Nanobody variants against Streptomyces PqqD

The target was coenzyme PQQ synthesis protein D (PqqD) from Streptomyces.

Target sequence: MAAPHPFGPEAVPRRSMSARMRKFRGKLIVANGPHAVELDEIGTFVFKRVDGQATVQGIAEQLAAEYDVSVQVAAEDIGELLADLAGSGVVEATAP

Starting nanobody (VHH), numbered sequentially along the chain: EVQLVESGGGVVQPGGSLRLSCVASRITDPDHTMAWYRQTPGNQRDWLATIFALGFTTYADSVKGRFTVSRDNAKNTVYLQMNSLRPEDTALYYCRDKKNGYWGQGTLVTVSS

Here is the predicted structure of the unmutated complex.
Amino acid sequence: MAAPHPFGPEAVPRRSMSARMRKFRGKLIVANGPHAVELDEIGTFVFKRVDGQATVQGIAEQLAAEYDVSVQVAAEDIGELLADLAGSGVVEATAP
Amino acid sequence: EVQLVESGGGVVQPGGSLRLSCVASRITDPDHTMAWYRQTPGNQRDWLATIFALGFTTYADSVKGRFTVSRDNAKNTVYLQMNSLRPEDTALYYCRDKKNGYWGQGTLVTVSS
Repeated sequence: MAAPHPFGPEAVPRRSMSARMRKFRGKLIVANGPHAVELDEIGTFVFKRVDGQATVQGIAEQLAAEYDVSVQVAAEDIGELLADLAGSGVVEATAP
Repeated sequence: EVQLVESGGGVVQPGGSLRLSCVASRITDPDHTMAWYRQTPGNQRDWLATIFALGFTTYADSVKGRFTVSRDNAKNTVYLQMNSLRPEDTALYYCRDKKNGYWGQGTLVTVSS
């Protein structure tokens, strides 16, 4: 069973204050100190919408509309991505 | 119950390439999140790459530009293409089904002259 994480559909993710990002060869790299993750087009789409105001569901709706995919699958993937980025210290969930 | 079997490991010279495979048995929905890790003796498993259900991917910075994860859902298989291999890539490589929490048994990659 996958471990639970705080990025369900109603969660509001934000970037860590120490997170940095840069472009390299057309890909976005997001980092916090020694922890860096390279994102592709979809991961970049999601990360650019992590602003401390949009919910996971809201980002998923935008992703689903842009890429013509299921909103439910999008929300699940976004939650998993954000959990991985939180493990790297790049994003965090806001307090309820 | 799901079993994950990695294969494709072996001995390769520095600068060489290998393609690892991870075949999932008894999967009824093969397109969920899968990831690759590696482990050297005495250390924790290090995350390398993830492929998500929608098909997008993320990579650890240490392998960016050299490793590519991909998937063939018709074969219930996830691949890790490893290029420009270095001696520090020597490790036991694991795939993981992140949705269900399953690990494979690992396939050994040795990069040496």

All structures and binding outcomes here were computed, not measured.

1. Variant T57L with N100D showed essentially no change in predicted affinity. Binder position 57, in CDR2, kept its hydrogen bond to target D40, which ran through the backbone and so could survive a new side chain. In CDR3, D100 lost the backbone hydrogen bond that N100 had made with target M1, at no evident net cost. The starting sequence remained the working design.

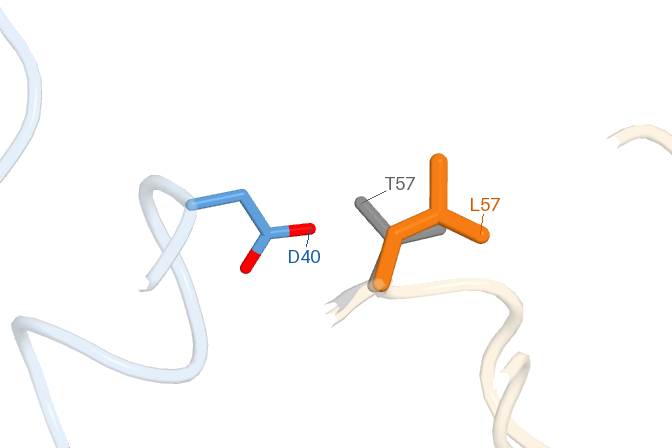
T57L beside target D40, with the old side chain in gray, the new one in orange and target residues in blue. Only one of the repeated predictions is pictured each time, with dashes for its possible hydrogen bonds; a bond that most other predictions lack is treated as absent in the text.

2. Where F52N and T57I were made, predicted affinity fell sharply. The variant could not be placed reliably on the target. In CDR2, F52 had rested against target helix residues D77, E80 and L81, a surface that a small, polar asparagine probably could not cover, although T57I may have contributed. Both mutations were dropped.

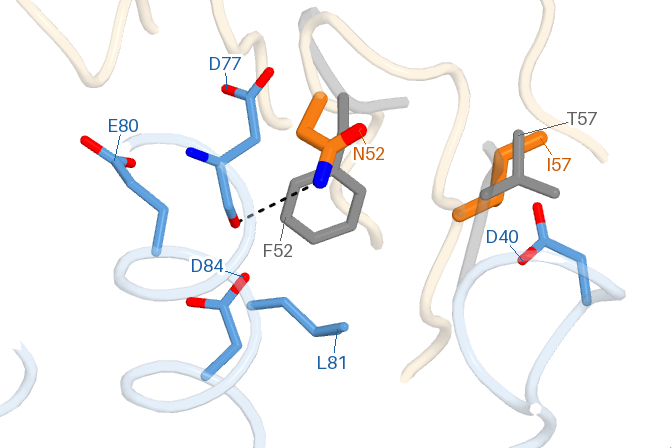
F52N and T57I with target D40, D77, E80, L81 and D84.

3. After A53I and T58A, both in CDR2, the binder was predicted to bind tighter. I53 kept the backbone hydrogen bond to target D77 and added side-chain contact with V73, E76 and D77, plausibly filling space that alanine had left open along the helix. A58 only grazed target V37, which T58 had leaned on. Elsewhere, binder T33 and K98 gained contact with target E80 and binder W47 with D84, while CDR3 lost its backbone bonds to target M1 and A2. The pair became the working design, with their separate effects unresolved.

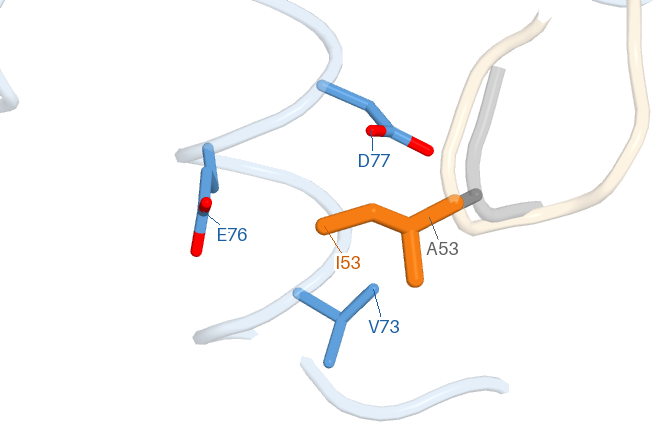
A53I with target V73, E76 and D77.

4. The K98R and N100T variant bound the target better in the model. R98 retained the lysine's salt bridges to target E80 and D84 and added a hydrogen bond to the E80 backbone, in keeping with arginine's broader set of donors. T100 restored a backbone bond to target M1. Either CDR3 mutation could have supplied the gain, and both were carried forward.

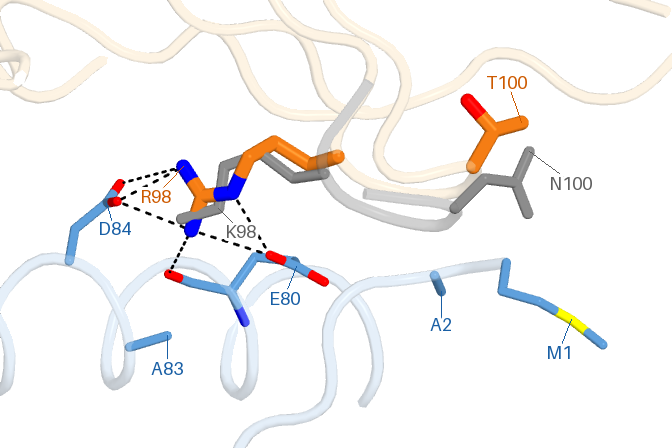
K98R and N100T with target M1, A2, E80, A83 and D84.

5. Predicted binding after F52I and R98K was greatly reduced, and no dependable complex emerged. Lysine at binder position 98 had already supported binding in earlier designs, which pointed to F52I as the main cause. A branched aliphatic side chain probably could not replace the flat ring against target D77, E80 and L81. The working design was unchanged.

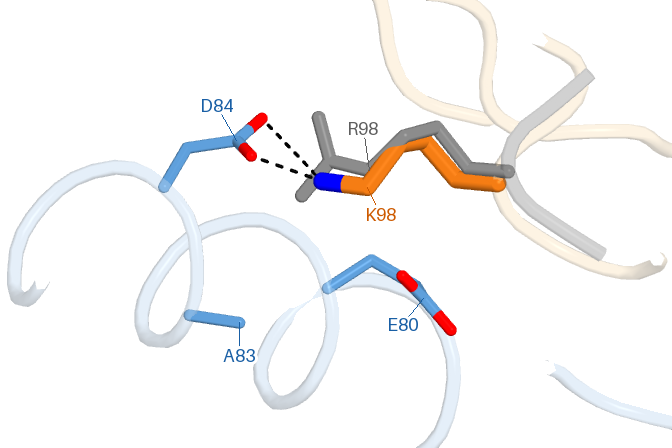
R98K with target E80, A83 and D84.

6. F52M and K99V on the binder sent predicted binding far below that of the working design, leaving its position on the target uncertain. K99 had only brushed target A2 and E76, so the loss of the ring at 52 was again the likelier cause. Methionine is hydrophobic, but flexible and without an aromatic face. Neither mutation was kept.

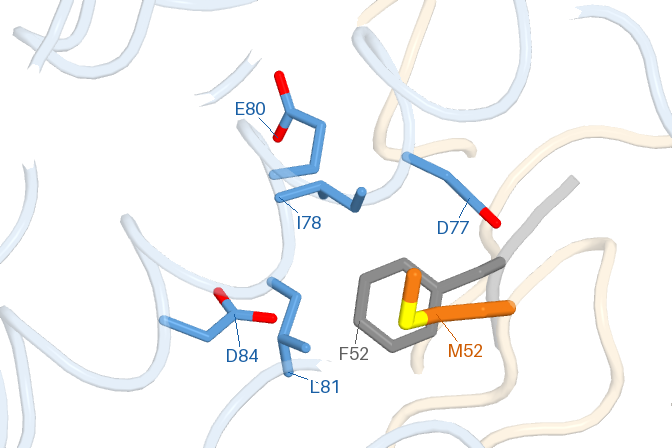
F52M with target D77, I78, E80, L81 and D84.

7. Variant A58E with R98L showed a large loss in predicted affinity and had no convincing bound arrangement. Binder A58 had sat near target V37, L39 and L81, a hydrophobic setting likely to disfavor a charged glutamate. R98L also removed the positive charge that had paired with target E80 and D84. The two costs could not be separated, and the variant was discarded.

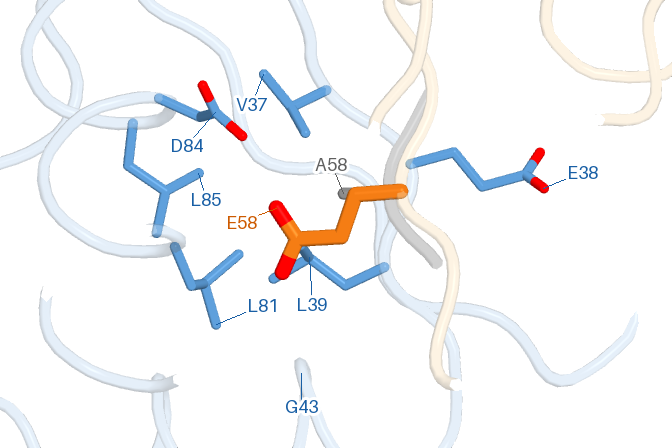
A58E, laid onto the earlier design's pose, with target V37, E38, L39, G43, L81, D84 and L85.

8. Where T33I and A58L were made, predicted affinity dropped steeply. In CDR1, I33 lay against target E76, D77 and E80 but lacked threonine's hydrogen bond to D77. L58 reached target V37, L81 and D84. Although some other contacts formed, binder W47 lost target V37, F56 lost G43 and T57 lost its backbone bond to D40. This suggested that the larger residue at 58 had displaced its neighbors. Neither mutation was retained.

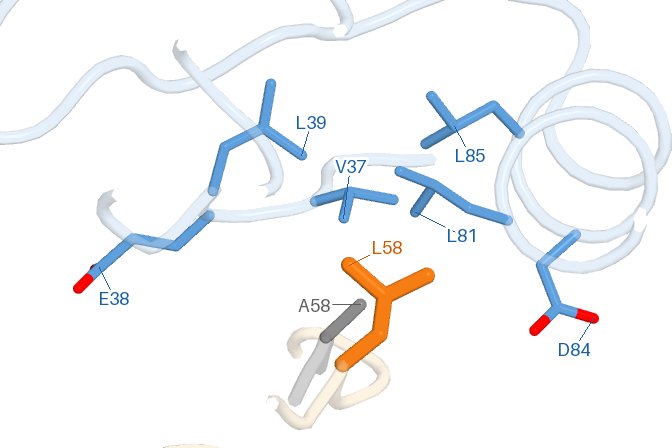
A58L with target V37, E38, L39, L81, D84 and L85.

9. After T50R and R96P, the binder was expected to bind about as before. In CDR2, R50 replaced threonine's hydrogen bond to target D84 with salt bridges to E80 and D84. However, binder R98 lost its bonds to D84 and the E80 backbone, and T33 lost its bond to target D77. The arginines may have been competing for the same acidic patch. Position 96, in CDR3, gave up only a marginal contact with target A3. The working design stood.

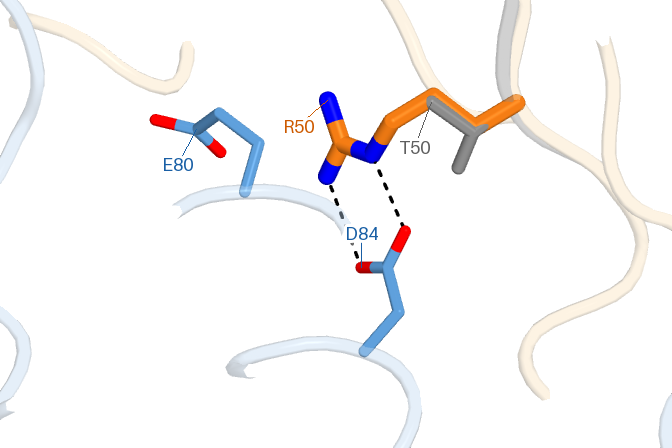
T50R with target E80 and D84.

10. The L54Q and F56S variant bound far worse in the prediction, which gave no trustworthy placement. In CDR2, L54 had covered target V69, V73 and A74, while F56 had lain against D40, I42, G43 and D77. Making both polar probably removed much of the interface's hydrophobic burial. The pair was dropped.

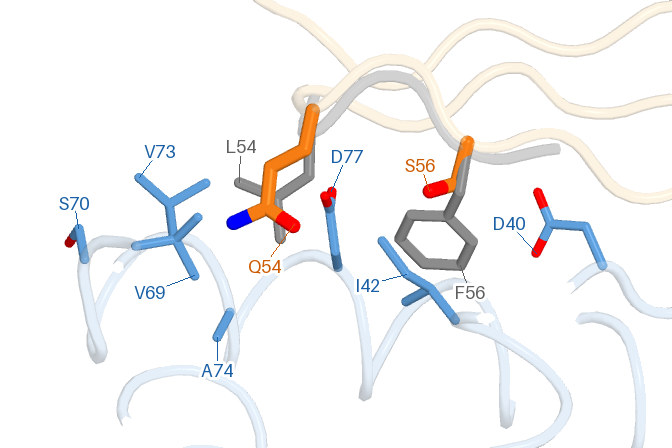
L54Q and F56S, laid onto the earlier design's pose, with target D40, I42, V69, S70, V73, A74 and D77.

11. Predicted binding after F56L and T100V was much weaker, and the complex could not be modelled reliably. Binder T100 had bonded to target M1 through its backbone, which valine could in principle also do. The likelier problem was at 56, where leucine kept the hydrophobicity but lacked a flat ring to lay over target I42 and G43. Neither mutation went forward.

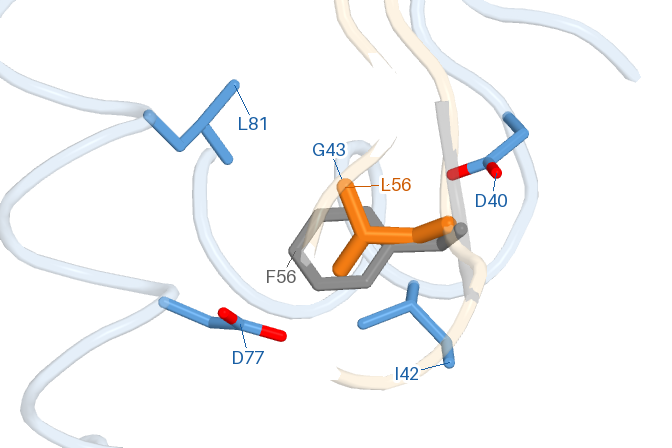
F56L with target D40, I42, G43, D77 and L81.

12. P30E and T33I, both in CDR1, lowered predicted binding relative to the working design. Position 30 had no lasting contact with the target in either form. I33 again sat against target E76, D77 and E80 without the hydrogen bond. That bond had also disappeared in variant 9 without a net penalty, so the contacts did not clearly explain the decline. The variant was set aside.

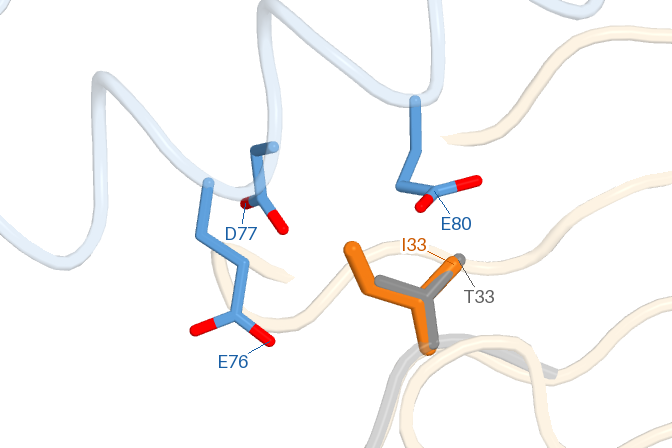
T33I with target E76, D77 and E80.

13. Variant I53F with K99S showed a large loss in computed affinity, with no well-defined binding mode. Binder I53 had fitted against target V73, E76 and D77, and a phenyl ring may have been too bulky there. K99S removed only light contacts, but also a positive charge near target E76, so it could not be ruled out. The working design was retained.

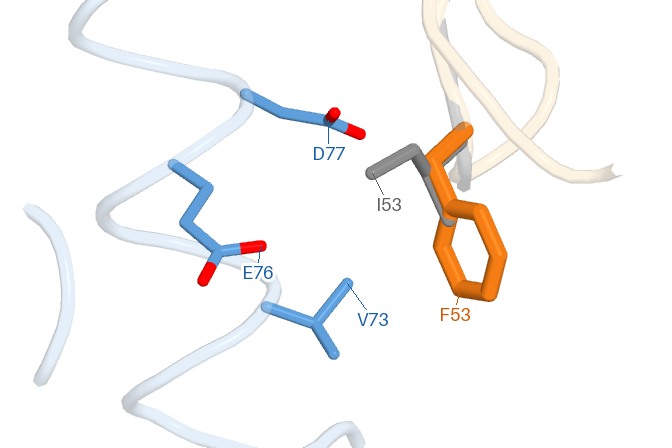
I53F with target V73, E76 and D77.

14. Where T33P and F52Y were made, predicted affinity climbed. Y52 preserved the ring's contacts with target D77, E80 and L81 and added a hydrogen bond to D84, a natural role for its hydroxyl. P33 stayed against target E80 without threonine's bond to D77. Binder F56 regained target L81 and K99 settled against E76, while R98 lost its bond to the E80 backbone. The tyrosine offered the clearer explanation, but was not tested alone. Both mutations entered the working design.

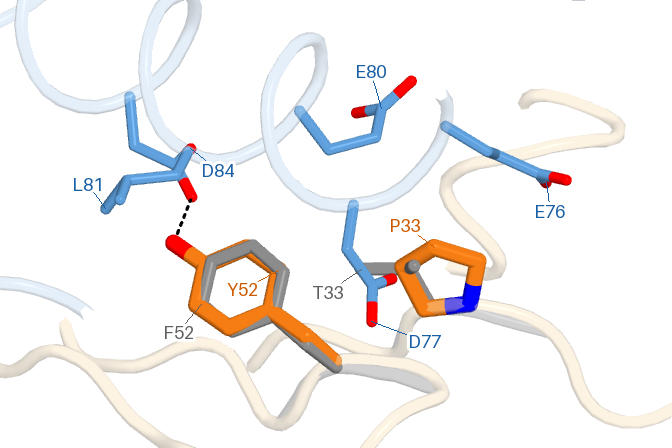
F52Y and T33P with target E76, D77, E80, L81 and D84.

15. After R98H and Y102A, both in CDR3, predicted binding was about the same. H98 made only faint contact with target E80 and D84 in place of arginine's salt bridges, and position 102 had no persistent target contact before or after. The salt bridges therefore seemed dispensable in this background, perhaps because Y52 now also engaged D84. The working design kept R98 and Y102.

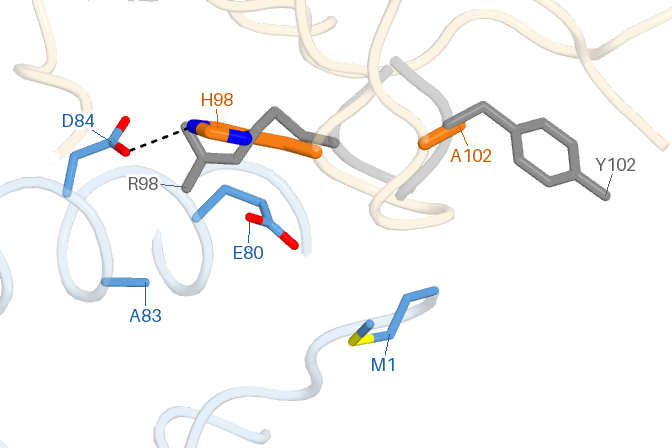
R98H and Y102A with target M1, E80, A83 and D84.

16. The Y52M and T100F variant was predicted to bind far worse and could not be positioned with confidence. Methionine removed both the ring against target D77, E80 and L81 and the hydrogen bond to D84. Binder T100 had scarcely contacted target M1, so position 52 was the likelier cause, though added bulk at 100 could have contributed. Both mutations were dropped.

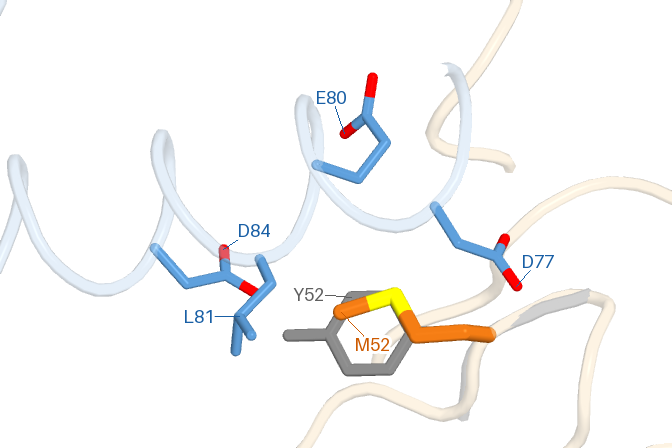
Y52M with target D77, E80, L81 and D84.

The best design was variant 14, carrying T33P, F52Y, A53I, T58A, K98R and N100T. Its predicted binding was far better than that of the starting nanobody, and its interface was modelled with confidence.

Final sequence: EVQLVESGGGVVQPGGSLRLSCVASRITDPDHPMAWYRQTPGNQRDWLATIYILGFTAYADSVKGRFTVSRDNAKNTVYLQMNSLRPEDTALYYCRDRKTGYWGQGTLVTVSS

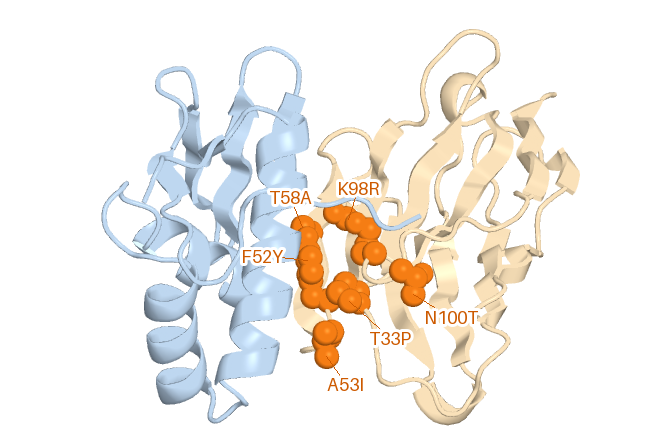
The final complex, with the target in pale blue, the binder in pale orange and side chains that differ from the start as orange spheres.

The predictions favored a binder whose CDR2 covered the target's helical surface from V73 to D84 and the neighboring I42 and G43. Since mutations came in pairs, individual preferences remained inferences. Binder position 52 appeared to need an aromatic ring, with tyrosine also reaching target D84. Isoleucine suited 53, leucine 54 and phenylalanine 56, while 58 did best as a small alanine. Backbone hydrogen bonds from binder T57, Y59 and D61 held target D40, E38 and A36, and framework W47 rested on target V37 and D84.

Around the edge, the best design had proline at 33, with R98 paired to target E80 and D84 and K99 to target E76. A further arginine at 50 brought no predicted gain, and histidine was tolerated at 98. The predictions argued against non-aromatic residues at 52 or 56, polar replacement of 54 and 56 together, phenylalanine at 53, leucine or glutamate at 58, and isoleucine at 33.